The target is a nucleotidyltransferase family protein from Sulfuricurvum sp.

Target sequence: MVATNDILVKLRELKPLLAERYALTRIGLFGSFARNEASESSDIDVVVEMEGKFRSYLEVQDLLEQSLSHKIDLIRLHDHMRPRFKNRILQEALYV

Starting antibody Fv, numbered sequentially along each chain: VH: EVQLQQSGAELVKPGASVKLSCTASGFDRRNRHMHWVKQRPEQGLEWIGRIALQDGDTKYDPKFQGKATITADTSSNTAYLQLSSLTSEDTAVYYCARNATFDYWGQGTTLTVSS VL: DIVLTQSQKFMSTSVGDRVSVTCKASQNLRDLLAWYQQKPGQSPKALIYSAKSRHSGVPDRFTGSGSGTDFTLTISNVQSEDLAEYFCQQAFNLILTFGGGTKLEIK

Structure prediction before any mutation:
Amino acid sequence: MVATNDILVKLRELKPLLAERYALTRIGLFGSFARNEASESSDIDVVVEMEGKFRSYLEVQDLLEQSLSHKIDLIRLHDHMRPRFKNRILQEALYV
Amino acid sequence: EVQLQQSGAELVKPGASVKLSCTASGFDRRNRHMHWVKQRPEQGLEWIGRIALQDGDTKYDPKFQGKATITADTSSNTAYLQLSSLTSEDTAVYYCARNATFDYWGQGTTLTVSS
Amino acid sequence: DIVLTQSQKFMSTSVGDRVSVTCKASQNLRDLLAWYQQKPGQSPKALIYSAKSRHSGVPDRFTGSGSGTDFTLTISNVQSEDLAEYFCQQAFNLILTFGGGTKLEIK
């Protein structure tokens, strides 16, 4: 099973590429991996801040899955999110 | 444990079409993509394309545009590879593999196109 | 297109040896490269992702290294069951490509 620190290192390494290719500004890990509660069946929950078309988010998800060799649940942080959900992400998130 | 079960060997005539199948055992939300890979003797592995099992979105290597069509039935966790206008160049073993990780592979389906 | 070149198509080694399989990319991949093993008569099996990360269950004698355009899979203390063909694969873009393969023979 992939370790939380290995995920964070990979996200940090990918951030410049994602910024250049997709105009990403922030990327972080949240959810069970960020809480150190993940099992082998757990998805990797990733939060991003980026502007762009819906298709760009799908491509980022695909690239992350290819790079991490694991299923990614990608969430875009934006001002119109439900406040409780947004606050939970911000409290848990480990940004790189 | 996830297993990918592929359809049986096919012997077909040039010019025909064939549809190969790959079924993932059990329900598993980690089954996001199904990929198809071609292997000819002494020619290594060639990625054909993949389908996103949730919404049917496909991507193909340009070399297989017009040759291959990938579809899926999400209710049965089955992906299909249809190959059209078959020639001897299509004789190969075809593998399905799960997700961009390629963490599980099917057993392979041998397709023979006999002139 | 991203081209992956495995310049040695065949390699021969002995049990206990250390062997290295190389892969050169036509462009900078950063570390977005994977390695696969295919034993005779079997389906491919994933070994390495992100150039250096071992998949679960892969023995630690398999080590991935490199970045950019030059990548290496090193097998330390080669075992007889390592008789296989080894492929690199780029994960840099969404259209994937494989290297041509390197067949490892073990005496």
């Amino acid at each position: 099973m992939v370790a939380t620190n290995d995920i964070l290192v990979k996200l940090r390494e990918l951030k410049p590429l994602l910024a250049e290719r997709y105009a990403l500004t922030r990327i972080g890990l949240f959810g069970s991996f960020a809480r150190n509660e993940a099992s082998e069946s757990s998805d990797i929950d990733v939060v991003v801040e980026m502007e762009g078309k819906f298709r760009s988010y799908l491509e980022v998800q695909d690239l992350l899955e290819q790079s991490l060799s694991h299923k990614i649940d990608l969430i875009r942080l934006h001002d119109h999110m439900r406040p409780r959900f947004k606050n939970r992400i911000l409290q848990e998130a480990l940004y790189v | 444990e996830v297993q990918l079960q592929q359809s049986g060997a096919e012997l077909v005539k040039p010019g025909a079409s064939v549809k190969l199948s790959c079924t993932a055992s059990g329900f598993d939300r980690r089954n996001r993509h199904m990929h198809w890979v071609k292997q000819r003797p002494e020619q290594g592995l060639e990625w054909i394309g993949r389908i996103a099992l949730q919404d049917g979105d496909t991507k193909y290597d340009p070399k297989f545009q017009g040759k291959a069509t990938i579809t899926a039935d999400t209710s049965s966790n089955t992906a299909y590879l249809q190959l059209s206008s078959l020639t001897s160049e299509d004789t190969a073993v075809y593998y399905c593999a799960r997700n961009a990780t390629f963490d599980y592979w099917g057993q392979g389906t041998t397709l023979t196109v006999s002139s | 297109d991203i081209v992956l070149t495995q310049s040695q198509k065949f390699m021969s080694t002995s049990v206990g040896d250390r062997v290295s399989v190389t892969c050169k990319a036509s462009q900078n991949l950063r570390d977005l490269l994977a390695w696969y093993q295919q034993k005779p008569g079997q389906s491919p099996k994933a070994l390495i992702y992100s150039a250096k990360s071992r998949h679960s269950g892969v023995p630690d004698r398999f080590t991935g290294s490199g970045s950019g355009t030059d990548f290496t899979l090193t097998i330390s203390n080669v075992q007889s069951e390592d008789l296989a063909e080894y492929f690199c694969q780029q994960a840099f873009n969404l259209i994937l490509t494989f290297g041509g393969g390197t067949k490892l023979e073990i005496k």

All structures and binding outcomes here are computed predictions, not measurements.

Q: The first candidate combines heavy-chain R29H and light-chain L94V. Heavy-chain Arg29 grazes target Lys71, and light-chain Leu94 rests against target Glu59. Tell me if the pair compromises binding.

A: No, predicted binding is intact, and the starting design remains the parent sequence. Both new residues keep the old contacts, which may explain the tolerance, although a salt bridge to target Arg55 and a hydrogen bond to target Ser69 are lost elsewhere.

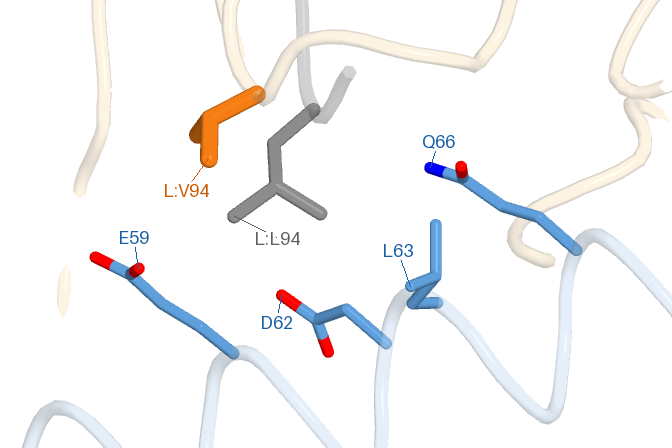
Light-chain L94V is shown with the old side chain gray, the new one orange, and target Glu59, Asp62, Leu63 and Gln66 blue. Here and below, any dashes link polar atoms that lie close in one sampled model; only those that persist from model to model count as bonds in the text.

Q: Heavy-chain His33, in CDR-H1, only just reaches target Asp62. Does H33Y leave binding unchanged?

A: No, predicted binding goes down, and the edit is dropped. The candidate cannot be placed reliably on the target, so a poor fit for the larger ring is only a guess.

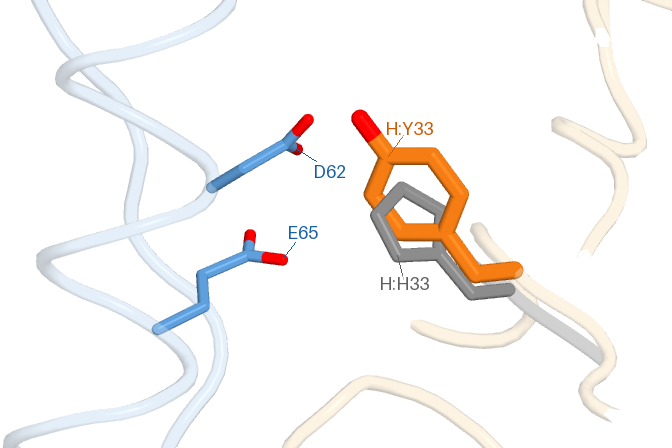
Heavy-chain H33Y is laid onto the earlier design's pose beside target Asp62 and Glu65.

Q: Light-chain Arg30, in CDR-L1, lies against target Leu17, while light-chain Asn93, in CDR-L3, brushes target Gln66. Do R30V and N93Q together disrupt the binder's association with the target?

A: Yes, modelled association is weakened, and the parent sequence stays. Without a trustworthy pose, the loss cannot be traced to either edit.

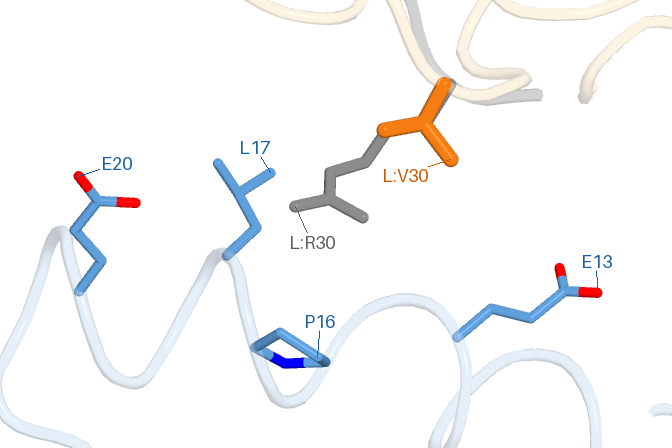
Light-chain R30V is shown with target Glu13, Pro16, Leu17 and Glu20.

Q: Light-chain N93D and L94Y change neighbors in CDR-L3, one skimming target Gln66 and the other leaning on target Glu59. Tell me if they compromise binding.

A: Yes, predicted binding is compromised, and neither is kept. An added negative charge near target Glu59 and Asp62 could be unwelcome, as could a bulky ring, but the pose is too uncertain to say.

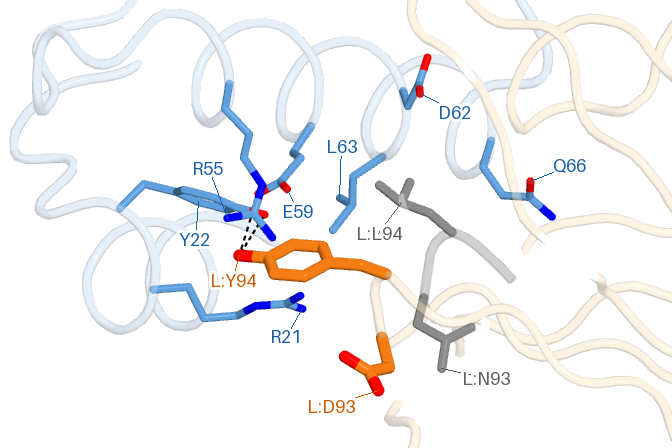
Light-chain N93D and L94Y appear with target residues including Glu59, Asp62, Leu63 and Gln66.

Q: Heavy-chain H33R replaces the CDR-H1 histidine at the edge of target Asp62. Does it leave binding unchanged?

A: No, predicted binding goes up sharply, and this becomes the parent sequence. Heavy-chain Arg33 forms a salt bridge with target Asp62 and hydrogen bonds to target Gln61 and the backbone of target Leu58. Arginine probably suits this acidic helix because it combines reach, positive charge and hydrogen-bond donors as histidine and tyrosine cannot.

Nearby, heavy-chain Asp55 and Asp57 settle against target Phe54 and Leu58, respectively, and heavy-chain Lys59 pairs with target Glu59. Heavy-chain Arg32 gives up its hydrogen bond to target Gln61.

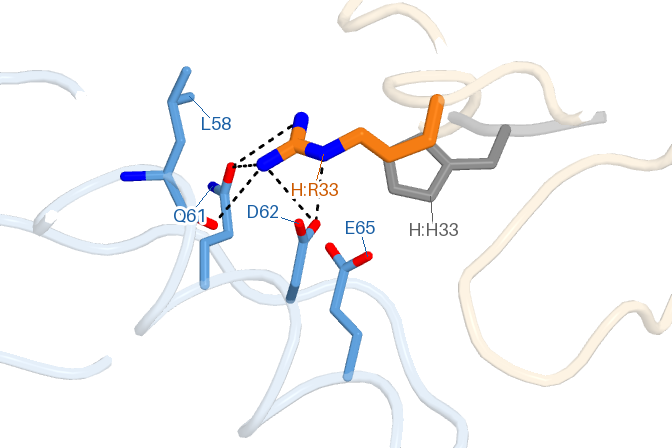
Heavy-chain H33R is shown with target Leu58, Gln61, Asp62 and Glu65.

Q: Heavy-chain Asp57, in CDR-H2, forms a salt bridge with target Arg55 and touches target Leu58. Does D57Y disrupt association with the target?

A: No, association is predicted to improve, and the edit is carried forward. The tyrosine gives up the salt bridge and lies across target Phe54 and Leu58. In this setting, fuller cover of that hydrophobic patch seems to outweigh the lost charge pair.

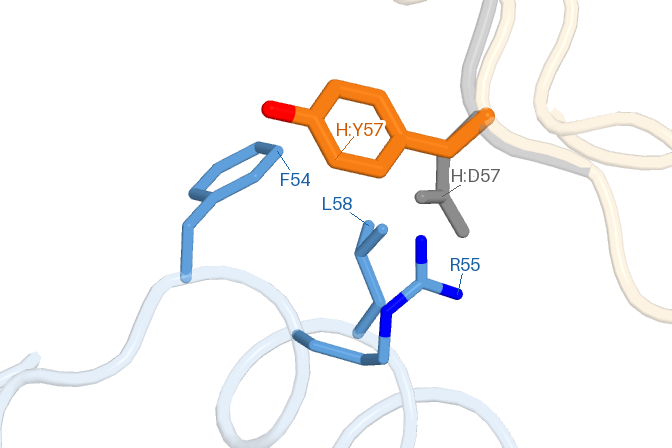
Heavy-chain D57Y is shown with target Phe54, Arg55 and Leu58.

Q: Heavy-chain Arg33 bonds to target Leu58, Gln61 and Asp62, whereas heavy-chain Thr58, in CDR-H2, has no lasting partner on the target. Tell me if R33I with T58L compromises binding.

A: Yes, predicted binding is severely compromised, and both edits are discarded. Heavy-chain Ile33 scarcely reaches target Asp62, and heavy-chain Leu58 stays out of contact. Heavy-chain Tyr57 also shifts from target Phe54 toward Arg55 and Glu59. Losing the arginine's polar network is the likeliest cause, though the edits are not separated.

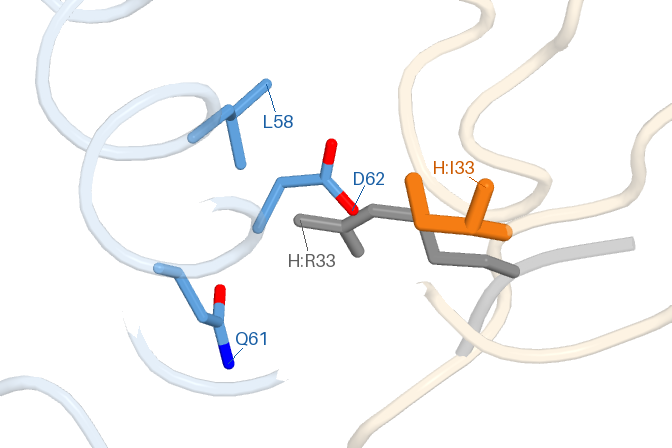
Heavy-chain R33I is shown with target Leu58, Gln61 and Asp62.

Q: Heavy-chain Asp55, in CDR-H2, sits against target Phe54, while light-chain Leu96, in CDR-L3, holds nothing on the target. Do heavy-chain D55Y and light-chain L96R leave binding unchanged?

A: No, computed binding goes up, and both join the parent sequence. The tyrosine covers target Phe54 and Leu58. The arginine hydrogen bonds to target Gln66, as does the backbone of light-chain Ala91. The gain could come from broader hydrophobic contact, the new polar bonds, or both.

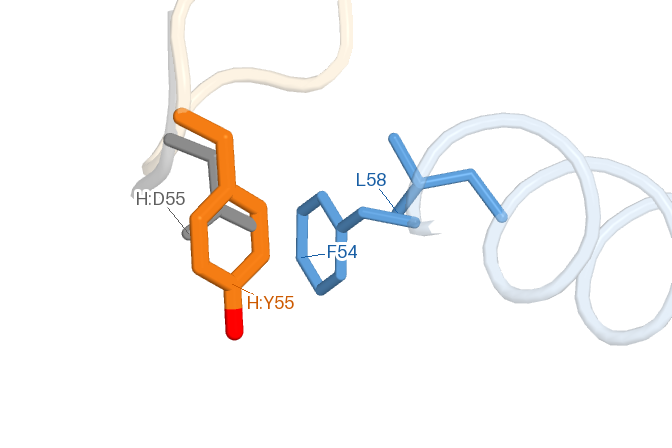
Heavy-chain D55Y is shown with target Phe54 and Leu58.

Q: Heavy-chain Arg29, in CDR-H1, now makes a salt bridge with target Asp43 and a hydrogen bond to the backbone of target Ser41. Does R29K disrupt association?

A: No, modelled association is essentially unaffected, and the parent sequence stays. The lysine holds neither contact, suggesting that they contribute little. Polar bonds at an interface's edge often compete with water.

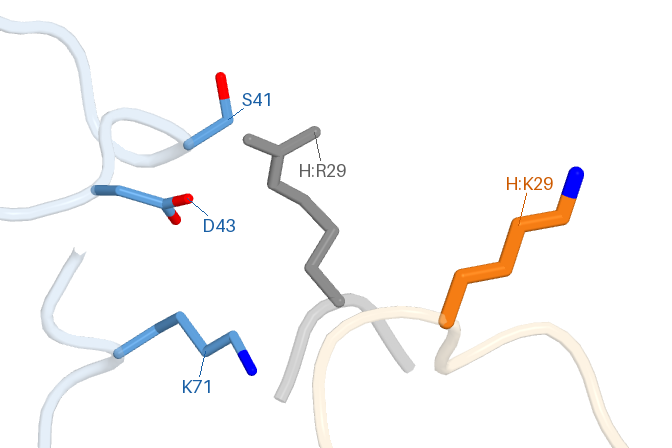
Heavy-chain R29K is shown with target Ser41, Asp43 and Lys71.

Q: Heavy-chain R29S shortens that same arginine, and light-chain L32S replaces a CDR-L1 leucine resting on target Leu14. Tell me if the pair compromises binding.

A: No, predicted binding is intact, though the candidate is not adopted. Neither serine engages the target, and light-chain Tyr49 loses contact with target Ser67 and Leu68. A new hydrogen bond from the backbone of light-chain Asn93 to target Gln66 may partly compensate.

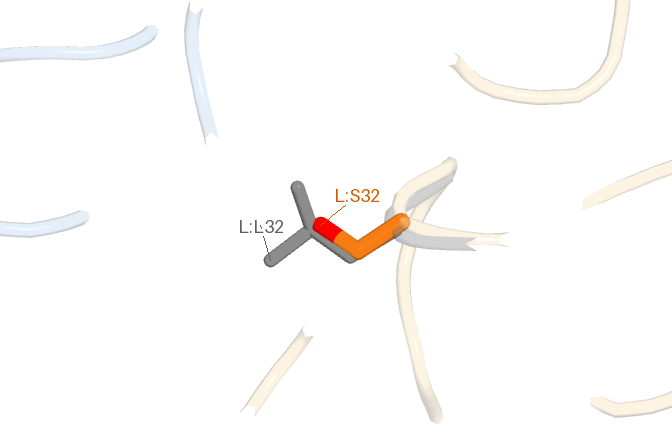
Light-chain L32S is shown with the old binder laid onto the new pose and no target residue near enough to draw.

Q: Light-chain Ser53, in CDR-L2, makes no persistent contact with the target. Does S53N leave binding unchanged?

A: Yes, predicted binding is about the same, and the serine stays. The asparagine finds no partner either, and hydrogen bonds gained elsewhere, to target Glu13 and Gln66, bring no evident benefit.

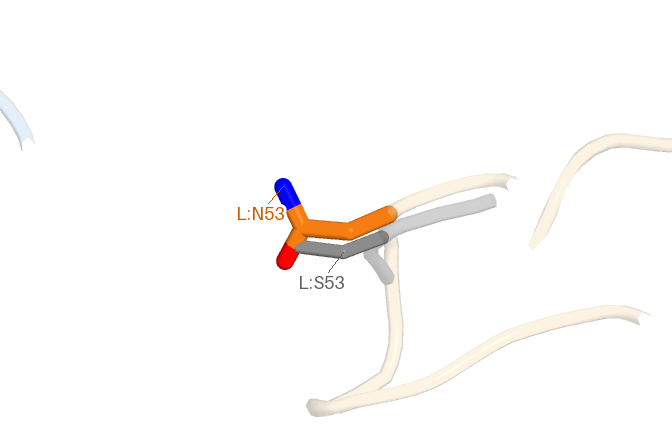
Light-chain S53N is shown with no target residue near enough to draw.

Q: Heavy-chain Asp103, in CDR-H3, grazes target Ser69. Does D103A disrupt association?

A: No, computed association is unaffected, and the parent sequence is retained. The alanine loses a contact that was probably too marginal to matter.

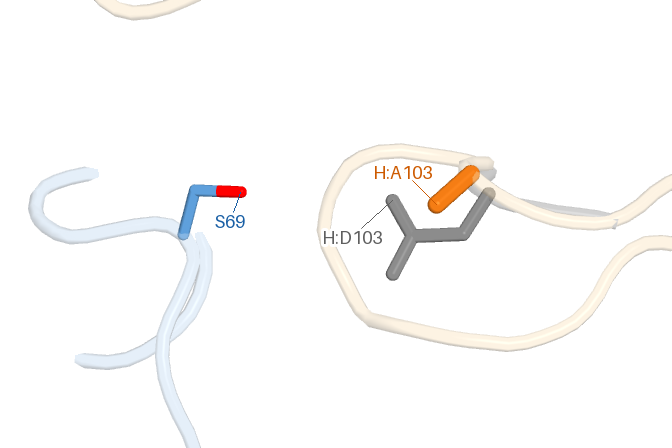
Heavy-chain D103A is shown with target Ser69.

Q: Light-chain Leu94 now nestles against target Glu59, Asp62 and Leu63. Tell me if L94V, this time alone, compromises binding.

A: No, binding is expected to remain intact, but the edit is not carried forward. The shorter valine keeps only the contact with target Glu59, so leucine's extra reach appears dispensable.

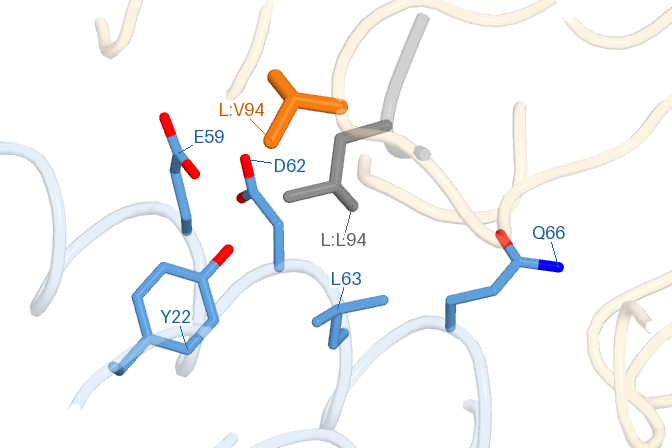
Light-chain L94V is shown with target Tyr22, Glu59, Asp62, Leu63 and Gln66.

Q: Light-chain Ala91, in CDR-L3, touches target Gln66 and bonds to it through its own backbone, while heavy-chain Arg29 holds target Ser41 and Asp43. Do light-chain A91G and heavy-chain R29K leave binding unchanged?

A: No, predicted binding goes up, and both enter the parent sequence. The lysine again lets go of the target, and the glycine keeps just the backbone hydrogen bond. Since R29K alone is neutral in the same background, A91G probably makes the difference. Glycine may let the loop sit more comfortably, but the contacts do not explain the gain.

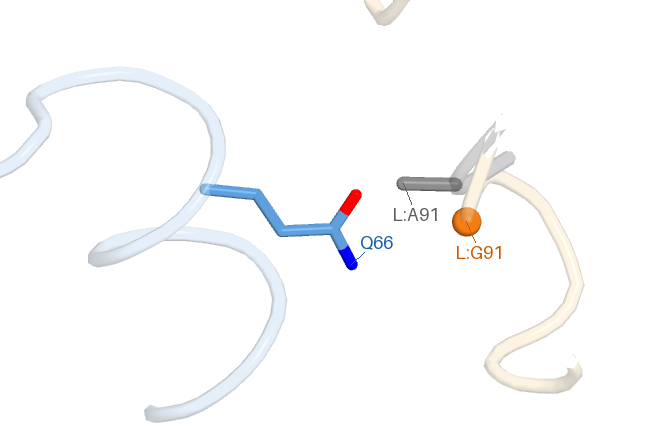
Light-chain A91G is shown with target Gln66.

Q: Light-chain Leu32 now lies against target Ser67. Does L32N disrupt association?

A: No, modelled association is unaffected, and the leucine stays. The asparagine hydrogen bonds to target Gln66, and light-chain Arg30 to the backbone of target Glu13, apparently an even trade for the lost packing.

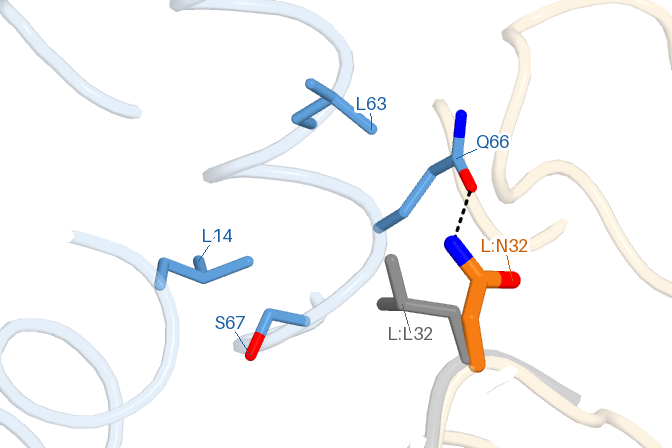
Light-chain L32N is shown with target Leu14, Leu63, Gln66 and Ser67.

Q: Heavy-chain Asn31, in CDR-H1, brushes target Glu65 and Lys71. Tell me if N31S compromises binding.

A: No, predicted binding holds level, so the parent sequence stands. The serine falls out of contact, while heavy-chain Arg32 pairs with target Glu65 and light-chain Ser50 bonds to target Lys10. The asparagine probably contributes little.

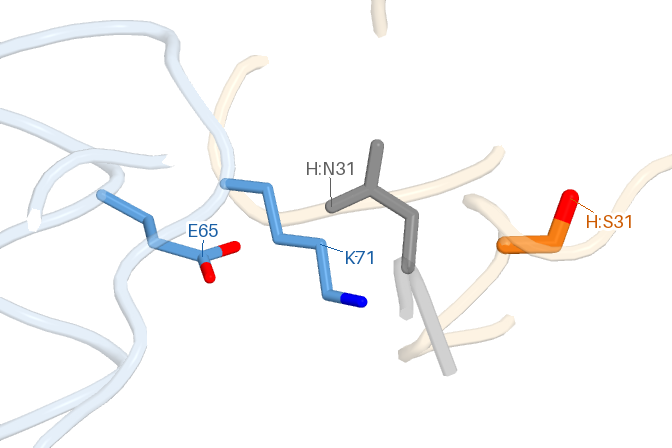
Heavy-chain N31S is shown with target Glu65 and Lys71.

Q: Heavy-chain Tyr55 and Tyr57 both cover target Phe54 and Leu58. Do Y55E and Y57D together leave binding unchanged?

A: Yes, predicted binding is about the same, and the tyrosines are kept. The glutamate still lies against both hydrophobic residues, while the aspartate touches target Leu58 and restores the salt bridge to target Arg55. Heavy-chain Arg32 gains contacts with target Gln61, Glu65 and Ile72, and heavy-chain Lys59 parts from target Glu59. Aromatic rings thus seem optional when the patch stays covered and other contacts compensate.

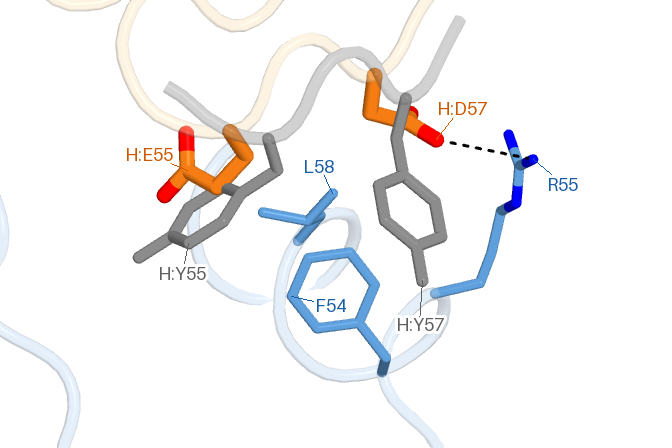
Heavy-chain Y55E and Y57D are shown with target Phe54, Arg55 and Leu58.

Q: Heavy-chain Arg30, in CDR-H1, lies along target Lys71 and bonds to it through its own backbone. Light-chain Tyr49, in the framework, spans target Ser67, Leu68 and Ser69. Do heavy-chain R30D and light-chain Y49V disrupt association?

A: Yes, association is predicted to weaken, and both edits are dropped. The aspartate touches target Lys71 without the hydrogen bond and forms no salt bridge despite its charge. The valine reaches only target Ser69, which loses its hydrogen bond to heavy-chain Thr101. Either edit could be loosening the hold on this stretch, where the target's helix gives way to a loop.

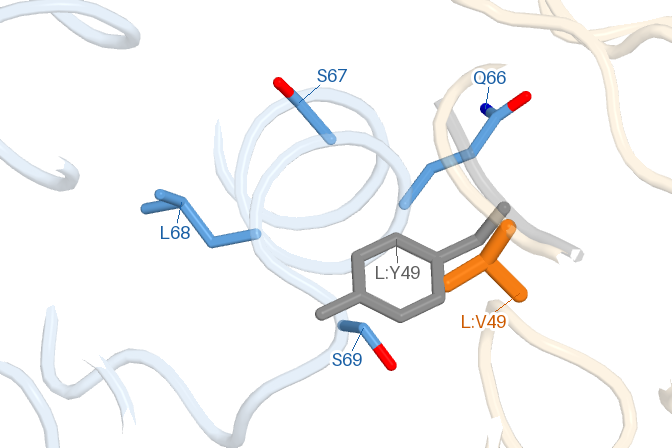
Light-chain Y49V is shown with target Gln66, Ser67, Leu68 and Ser69.

The best design overall carries heavy-chain R29K, H33R, D55Y and D57Y with light-chain A91G and L96R. It is predicted to bind far better than the starting design, and its interface is modelled with confidence.

Final sequence: VH: EVQLQQSGAELVKPGASVKLSCTASGFDKRNRRMHWVKQRPEQGLEWIGRIALQYGYTKYDPKFQGKATITADTSSNTAYLQLSSLTSEDTAVYYCARNATFDYWGQGTTLTVSS VL: DIVLTQSQKFMSTSVGDRVSVTCKASQNLRDLLAWYQQKPGQSPKALIYSAKSRHSGVPDRFTGSGSGTDFTLTISNVQSEDLAEYFCQQGFNLIRTFGGGTKLEIK

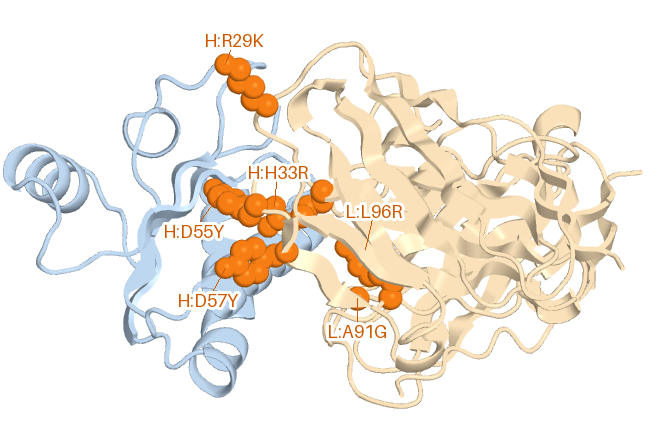
The whole final complex shows the target in pale blue, the binder in pale orange, and side chains that differ from the start as orange spheres.

The predictions favor a binder that grips the target's helix from Phe54 to Leu68. Above all, they favor arginine at heavy-chain position 33, bonding to target Leu58, Gln61 and Asp62. Heavy-chain Arg50 and Lys59, though never varied, add positive partners for target Asp62 and Glu59. Heavy-chain positions 55 and 57 do well with side chains that cover target Phe54 and Leu58, whether tyrosines or a glutamate and aspartate pair.

Around target Gln66, the favored design has glycine at light-chain position 91 and arginine at 96, the latter tested only alongside another edit. Farther along, it keeps the broad ring of light-chain Tyr49 over target Ser67 to Ser69, and heavy-chain Arg30 against target Lys71.

Heavy-chain positions 29, 31 and 103 and light-chain positions 32 and 53 tolerate the changes tried, and light-chain position 94 accepts valine. The predictions disfavor heavy-chain H33Y and these pairs, whose members cannot be judged separately: heavy-chain R33I with T58L, light-chain R30V with N93Q, light-chain N93D with L94Y, and heavy-chain R30D with light-chain Y49V.